# Reshaping a minibinder against a Clostridium response regulator

The target, from a Clostridium response regulator transcription factor: MYKSIDWSDKDVFIEKIFKNKEELLNFTRKEKEIVKEIASGLTNKEIAKKLFISEGAVKRYISSILNKTGFARRIQIAMFYLNGTVV

The starting design, an 81-residue minibinder: PSREEKRRVRREIFRAYRGVLVRLARKNPGFRGEFEELIETLDRIIAAADVAGPEQGDVIDSAFMRLFLRARRVRRRIAAQ

Backbone model:
């Protein structure tokens, strides 16, 4: 069961959101494309259209990424991606 | 994780981030209005999530990520001061 997330508590947030950092660095090329689009705020339908794949394929890629990272939600994937690009 | 667990995790993330926006508004009086608009938007997203069906999950998450990106731009302007 997930604990309540306190964004002002950086250590707890980092542990919950950004654990398995190395696993994200080992993403396949397609998985990296999917992460970028989730972080841009796109829906599965929009991602499917942009990348010329089915929505079913998008869902499978996202499931794979969630399994690799241990995250429960795609928004955690996106936050992890964006934090790696913040000063 | 079950659908119920996924919904609870989402709600906890949204509520936690709401607290972050409230704190940022308090710490940065010159940007209070911008953070208050973001908080109002987040409250609408939370309300929509409470009534959303399972197939609407990515749409709700997309709306939150767009809000998160808006907040990130404000935070970067603060950091640049």
């Amino acid at each position: 069961m997930y604990k309540s997330i306190d964004w002002s508590d950086k250590d707890v947030f980092i542990e919950k959101i950004f654990k398995n950092k190395e696993e994200l660095l080992n993403f396949t090329r397609k998985e990296k494309e999917i992460v970028k689009e989730i972080a841009s705020g796109l829906t599965n339908k929009e991602i499917a259209k942009k990348l010329f794949i089915s929505e079913g394929a998008v869902k499978r890629y996202i499931s794979s990424i969630l399994n690799k990272t241990g995250f429960a939600r795609r928004i955690q994937i996106a936050m992890f991606y964006l934090n790696g690009t913040v000063v | 994780p079950s659908r119920e667990e996924k919904r609870r995790v989402r709600r906890e993330i949204f509520r936690a981030y709401r607290g972050v926006l409230v704190r940022l508004a308090r710490k940065n009086p010159g940007f209070r209005g911008e953070f208050e608009e973001l908080i109002e938007t987040l409250d609408r997203i939370i309300a929509a999530a409470d009534v959303a069906g399972p197939e609407q999950g990515d749409v709700i998450d997309s709306a939150f990520m767009r809000l998160f990106l808006r907040a990130r731009r404000v935070r970067r302007r603060i950091a640049a001061q």

The binder uses helices 1 and 3 to cover a site that is part hydrophobic, part polar. On the target, Ile75, Ala78, Met79 and Leu82 form a nonpolar helical patch with Arg73 at one edge, while the stretch from Ser40 to Glu46 offers backbone hydrogen bonds and a negative charge. All structures and effects on binding described here come from computation, not measurement. Each mutant carries one replacement in the binder and is compared with the running best, initially the starting design.

## Arg10→His

Predicted affinity is about the same. Arg10, on binder helix 1, lies against the target's Arg73, putting like charges together. Histidine keeps the contact without that pairing, but losing the charge is apparently not enough to help.

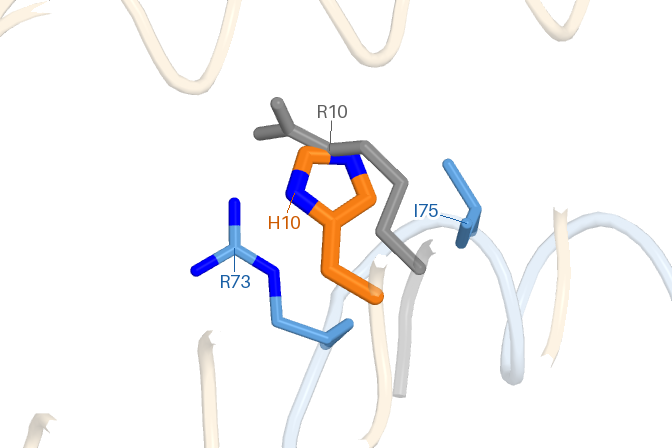
Arg10→His with target Arg73 and Ile75; in the close-ups, the old side chain is gray, the new one orange and target residues blue. The close-ups each come from a single predicted structure, whose polar contacts are dashed; the text goes by what most predictions agree on, which may be fewer bonds.

## Val59→Ala

This mutant has far lower predicted affinity and cannot be placed reliably on the target. Val59, on helix 3, only grazes the target's Thr43, too little to explain the loss. Its bulk may instead support the binder's own structure.

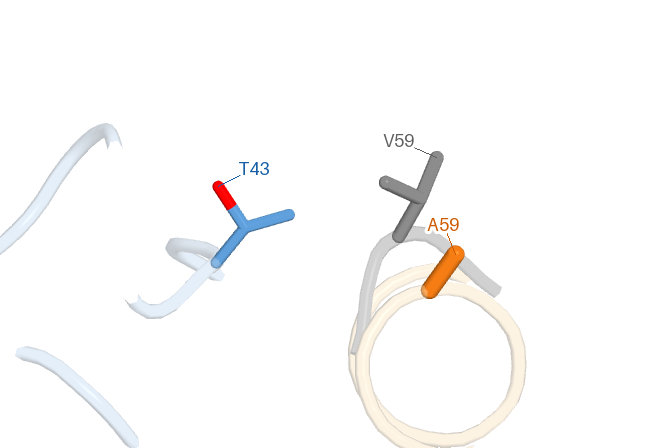
Val59→Ala beside target Thr43.

## Arg66→Leu

Predicted affinity drops sharply, and no dependable binding mode emerges. From helix 3, Arg66 rests on the target's Gly41, hydrogen-bonds to its backbone and forms a salt bridge with Glu46. Leucine can supply neither polar interaction, which probably accounts for the loss.

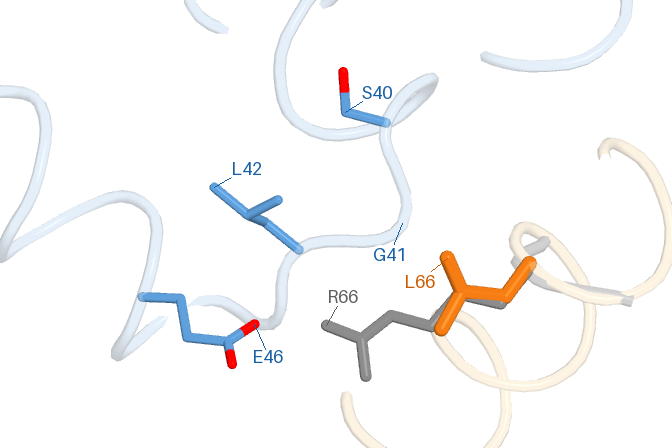
Arg66→Leu, laid onto the earlier design's pose, with target Ser40, Gly41, Leu42 and Glu46.

## Arg75→Lys

The swap leaves predicted affinity essentially unchanged. Position 75 of the binder, on helix 3, makes no lasting contact with the target as either residue, and the positive charge is preserved.

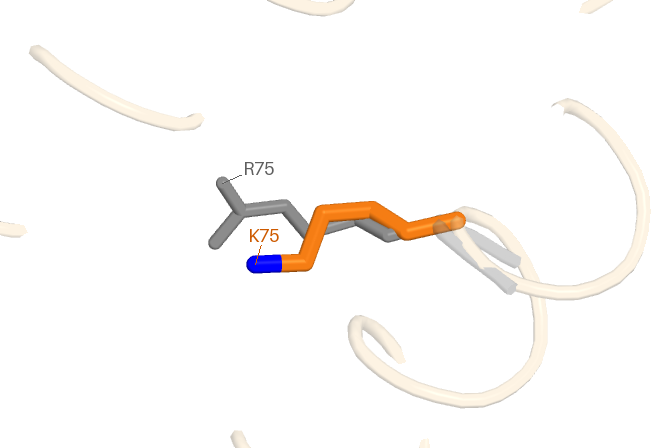
Arg75→Lys, with the old binder laid onto the new pose and no target residue near enough to draw.

## Gly57→Thr

Here predicted affinity is lower. Gly57, on helix 3, just brushes the target's Arg73, as does threonine, so the contacts offer no explanation. A β-branched side chain may fit poorly where there was only a hydrogen.

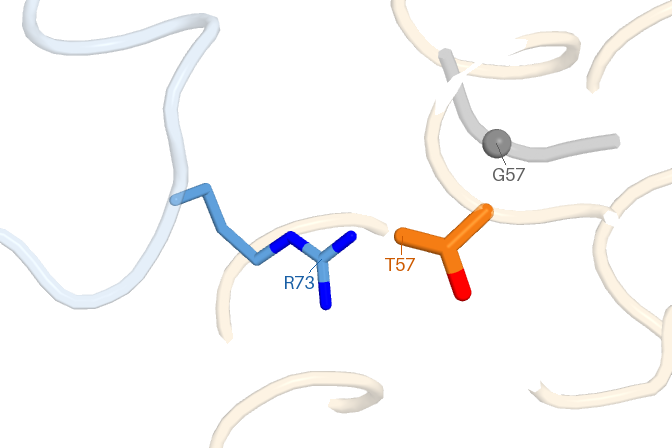
Gly57→Thr beside target Arg73.

## Val59→Thr

Threonine lowers predicted affinity, though less than alanine does. It has nearly valine's shape and keeps the faint contact with the target's Thr43, but exchanges a methyl for a hydroxyl. Together, the two mutants suggest that both size and nonpolar character matter here.

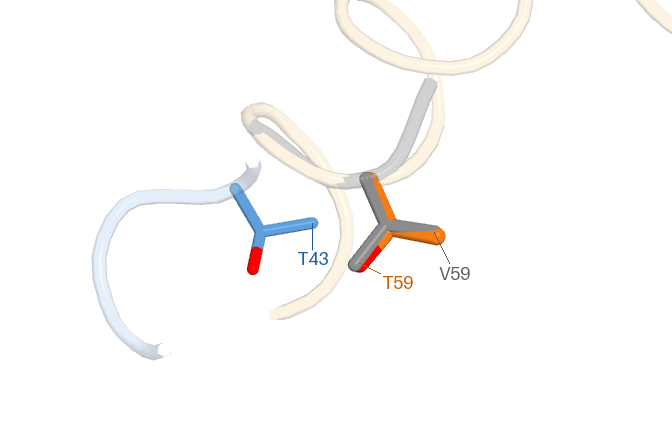
Val59→Thr beside target Thr43.

## Gly57→Leu

Predicted affinity is far lower, and the binder's placement becomes uncertain. Glycine hardly engages the target's Arg73, so there is little direct contact to lose. Since leucine costs more than the smaller threonine, lack of room is a plausible cause.

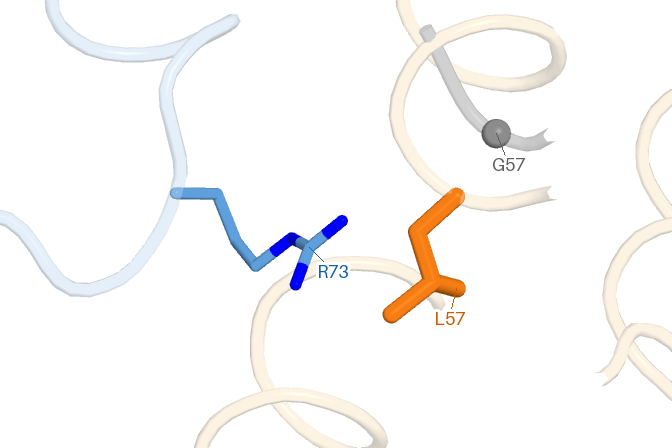
Gly57→Leu beside target Arg73.

## Arg10→Ala

Predicted affinity is higher, and this mutant becomes the running best. Alanine still meets the target's Arg73, without arginine's opposing positive charge. Histidine also removes that clash of charges yet gains nothing, so alanine's small size or its preference for helices probably contributes.

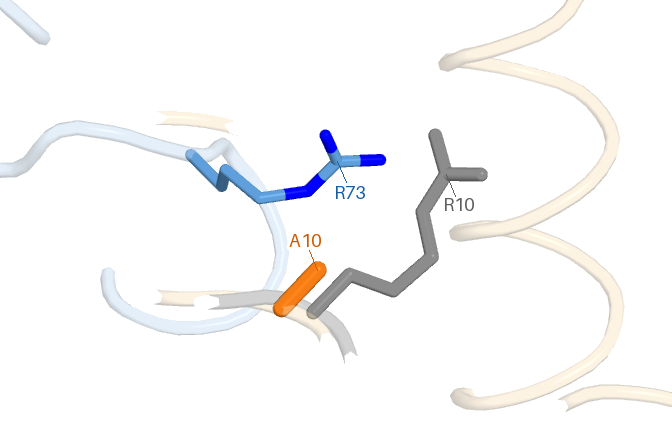
Arg10→Ala beside target Arg73.

## Asp61→Glu

Conservative as it looks, this replacement gives far lower predicted affinity. Asp61, on helix 3, forms a salt bridge with the target's Arg73 and lies against Arg74 and Ile75. Glutamate retains all of this and also leans on Arg73, while binder Glu5 and Val9 pick up contacts with target Tyr2 and Arg73, respectively.

However, binder Asp58 leaves target Arg74, and the salt bridge from binder Arg66 to target Glu46 breaks. The extra methylene may nudge helix 3 out of position, keeping the local ion pair at the expense of a distant one.

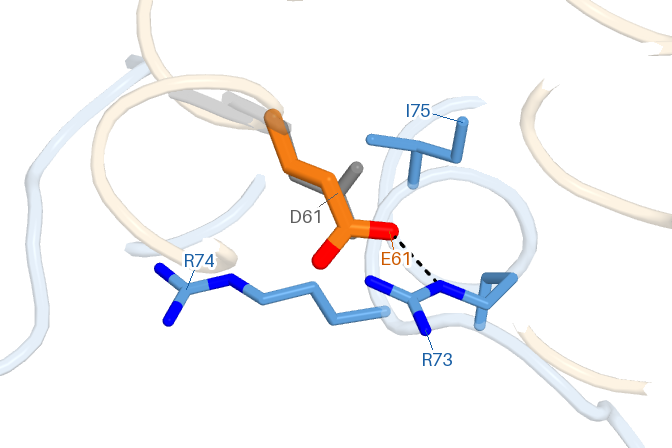
Asp61→Glu with target Arg73, Arg74 and Ile75.

## Glu4→Ala

No real change in predicted affinity follows. Neither residue at this helix 1 position holds on to the target, and the negative charge seems dispensable.

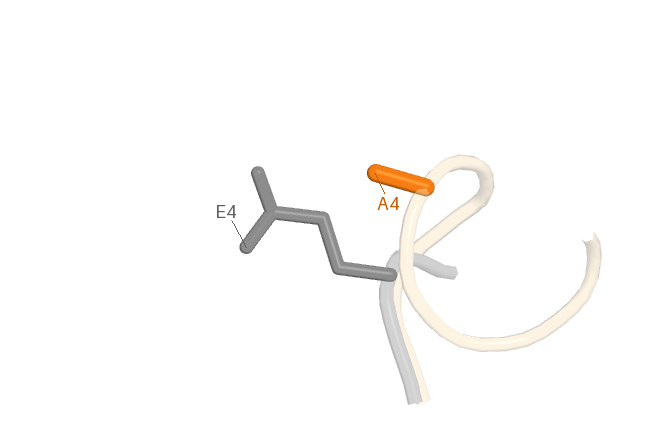
Glu4→Ala, with no target residue close enough to show.

## Ile13→His

The mutant falls far below the running best in predicted affinity, with no trustworthy model of the complex. Ile13 extends from helix 1 onto the target's Ile75 and Gln76. A flat, polar imidazole is probably a poor substitute for a branched hydrocarbon against this largely nonpolar surface.

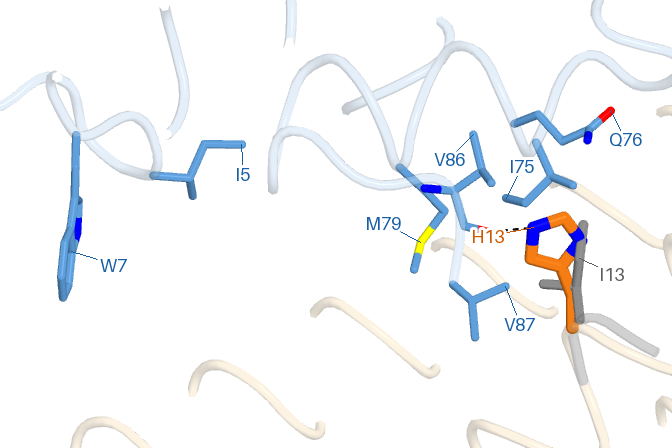
Ile13→His with target Ile5, Trp7, Ile75, Gln76, Met79, Val86 and Val87.

## Pro1→Thr

Predicted affinity holds about level. The binder's N-terminal proline touches the target's Ala72, whereas threonine makes no persistent contact. That contact at the tip of the chain appears to be worth little.

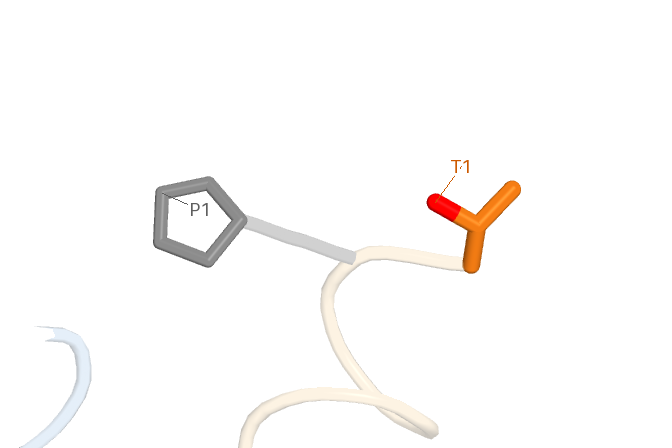
Pro1→Thr, with the old binder laid onto the new pose and no target residue in drawing range.

## Phe68→Tyr

Tyrosine raises predicted affinity and joins Ala10 in the running best. Phe68, on helix 3, sits against the target's Met79 and Leu82. The new ring does likewise and adds a hydrogen bond to Asn83, presumably through its hydroxyl. That suits a spot where a hydrophobic patch ends in a polar side chain, and seems to outweigh the loss of binder Asp58's contact with target Arg74.

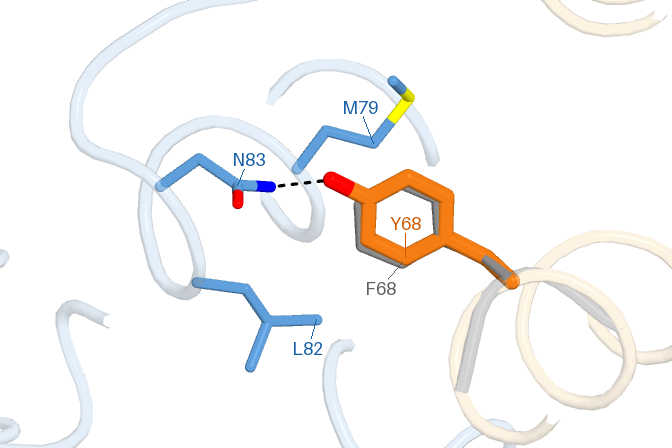
Phe68→Tyr, with the old binder laid onto the new pose, alongside target Met79, Leu82 and Asn83.

## Met65→Ile

With isoleucine, predicted affinity is higher, so the replacement is carried forward. Met65, on helix 3, lies across the target's Ile75 and Ala78. Isoleucine keeps Ala78 but trades Ile75 for Ala39 and Gly41. These small residues may leave a hollow that a compact, branched side chain fills better than flexible methionine.

Changes elsewhere could contribute. Binder Lys6 gains a backbone hydrogen bond with target Arg73 and binder Asp58 returns to target Arg74, although binder Arg72 no longer rests on target Leu82.

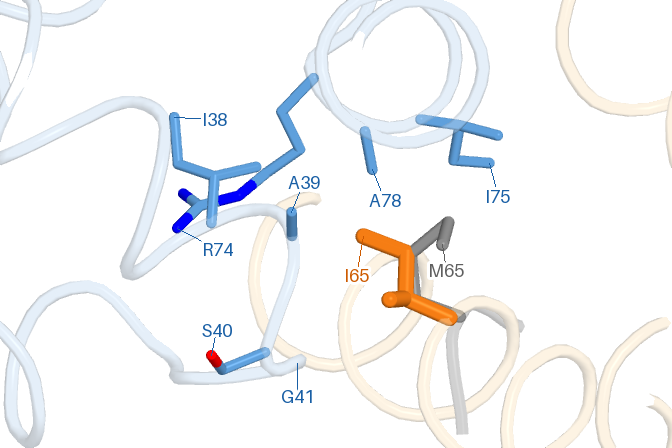
Met65→Ile with target Ile38, Ala39, Ser40, Gly41, Arg74, Ile75 and Ala78.

## Asn28→His

Predicted affinity stays much as it was. Position 28 lies in a binder loop, and neither side chain engages the target consistently. Binder Arg72 gains a hydrogen bond to the backbone of target Leu82, without evident benefit, and the replacement is not kept.

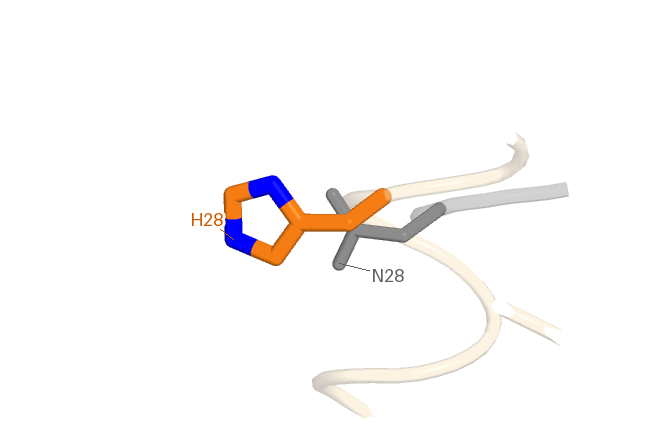
Asn28→His, with no target residue near enough to draw.

## Arg75→Lys

On the binder that now carries Ala10, Ile65 and Tyr68, this replacement again makes little difference to predicted affinity. Neither side chain settles against the target. Binder Arg72 is no longer close to the target's like-charged Lys10, but that relief brings no clear gain.

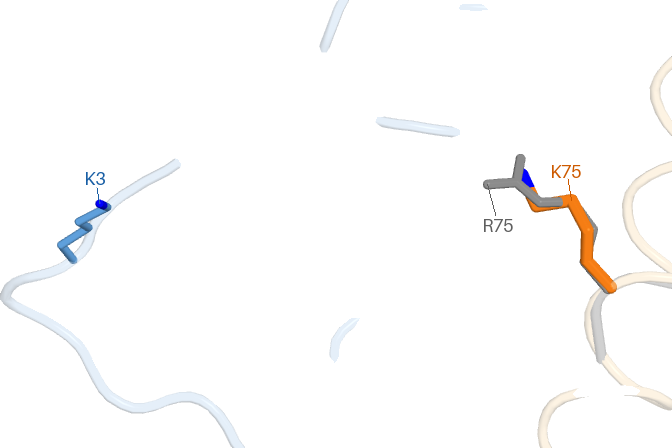
Arg75→Lys with target Lys3.

## Asp50→Glu

The mutant roughly matches the running best in predicted affinity. Position 50, on helix 2, has no stable contact with the target as either acid. The pose shifts and binder Arg72 parts from target Lys10, though the contacts do not reveal why.

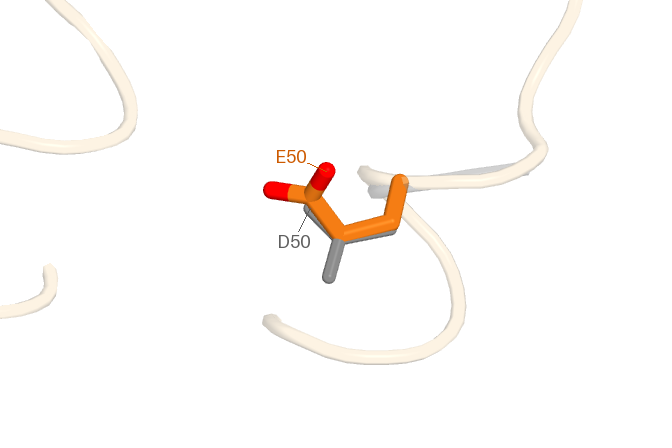
Asp50→Glu, with the old binder laid onto the new pose and no target residue close enough to show.

## The resulting design

The best design overall combines Arg10→Ala, Met65→Ile and Phe68→Tyr: PSREEKRRVAREIFRAYRGVLVRLARKNPGFRGEFEELIETLDRIIAAADVAGPEQGDVIDSAFIRLYLRARRVRRRIAAQ

Its predicted affinity is far higher than that of the starting design, and its interface is modelled with confidence.

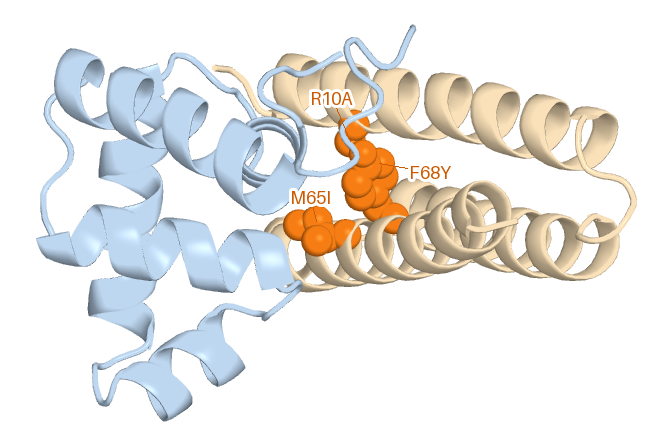
The whole final complex, with the target pale blue, the binder pale orange and side chains that differ from the start as orange spheres.

## What this target wants from a binder

The predictions favor a hydrophobic center with precisely placed polar groups around it. Binder Ile13, Phe14 and Phe64 gather on the target's Ile75, and Leu69 meets target Ser40 and Leu82, though of these only Ile13 was varied. Position 65 does better with branched isoleucine against target Ala39, Gly41 and Ala78. Position 68 prefers tyrosine, whose ring covers target Leu82 while reaching Asn83.

Around that center, the models favor short, acidic Asp61 and small, neutral Ala10 facing the target's Arg73, with Arg66 spanning to the target's Gly41 backbone and Glu46. Binder Asp58 and Ser62, both untested, hydrogen-bond to the target backbone at Asn44 and Gly41, respectively.

The predictions argue against histidine at binder position 13, a longer acid at 61, a hydrocarbon in place of Arg66, added bulk at Gly57, and a smaller or more polar residue at Val59. Those last two positions matter despite scarcely meeting the target, whereas the replacements tried at 1, 4, 28, 50 and 75 leave predicted affinity about where it was.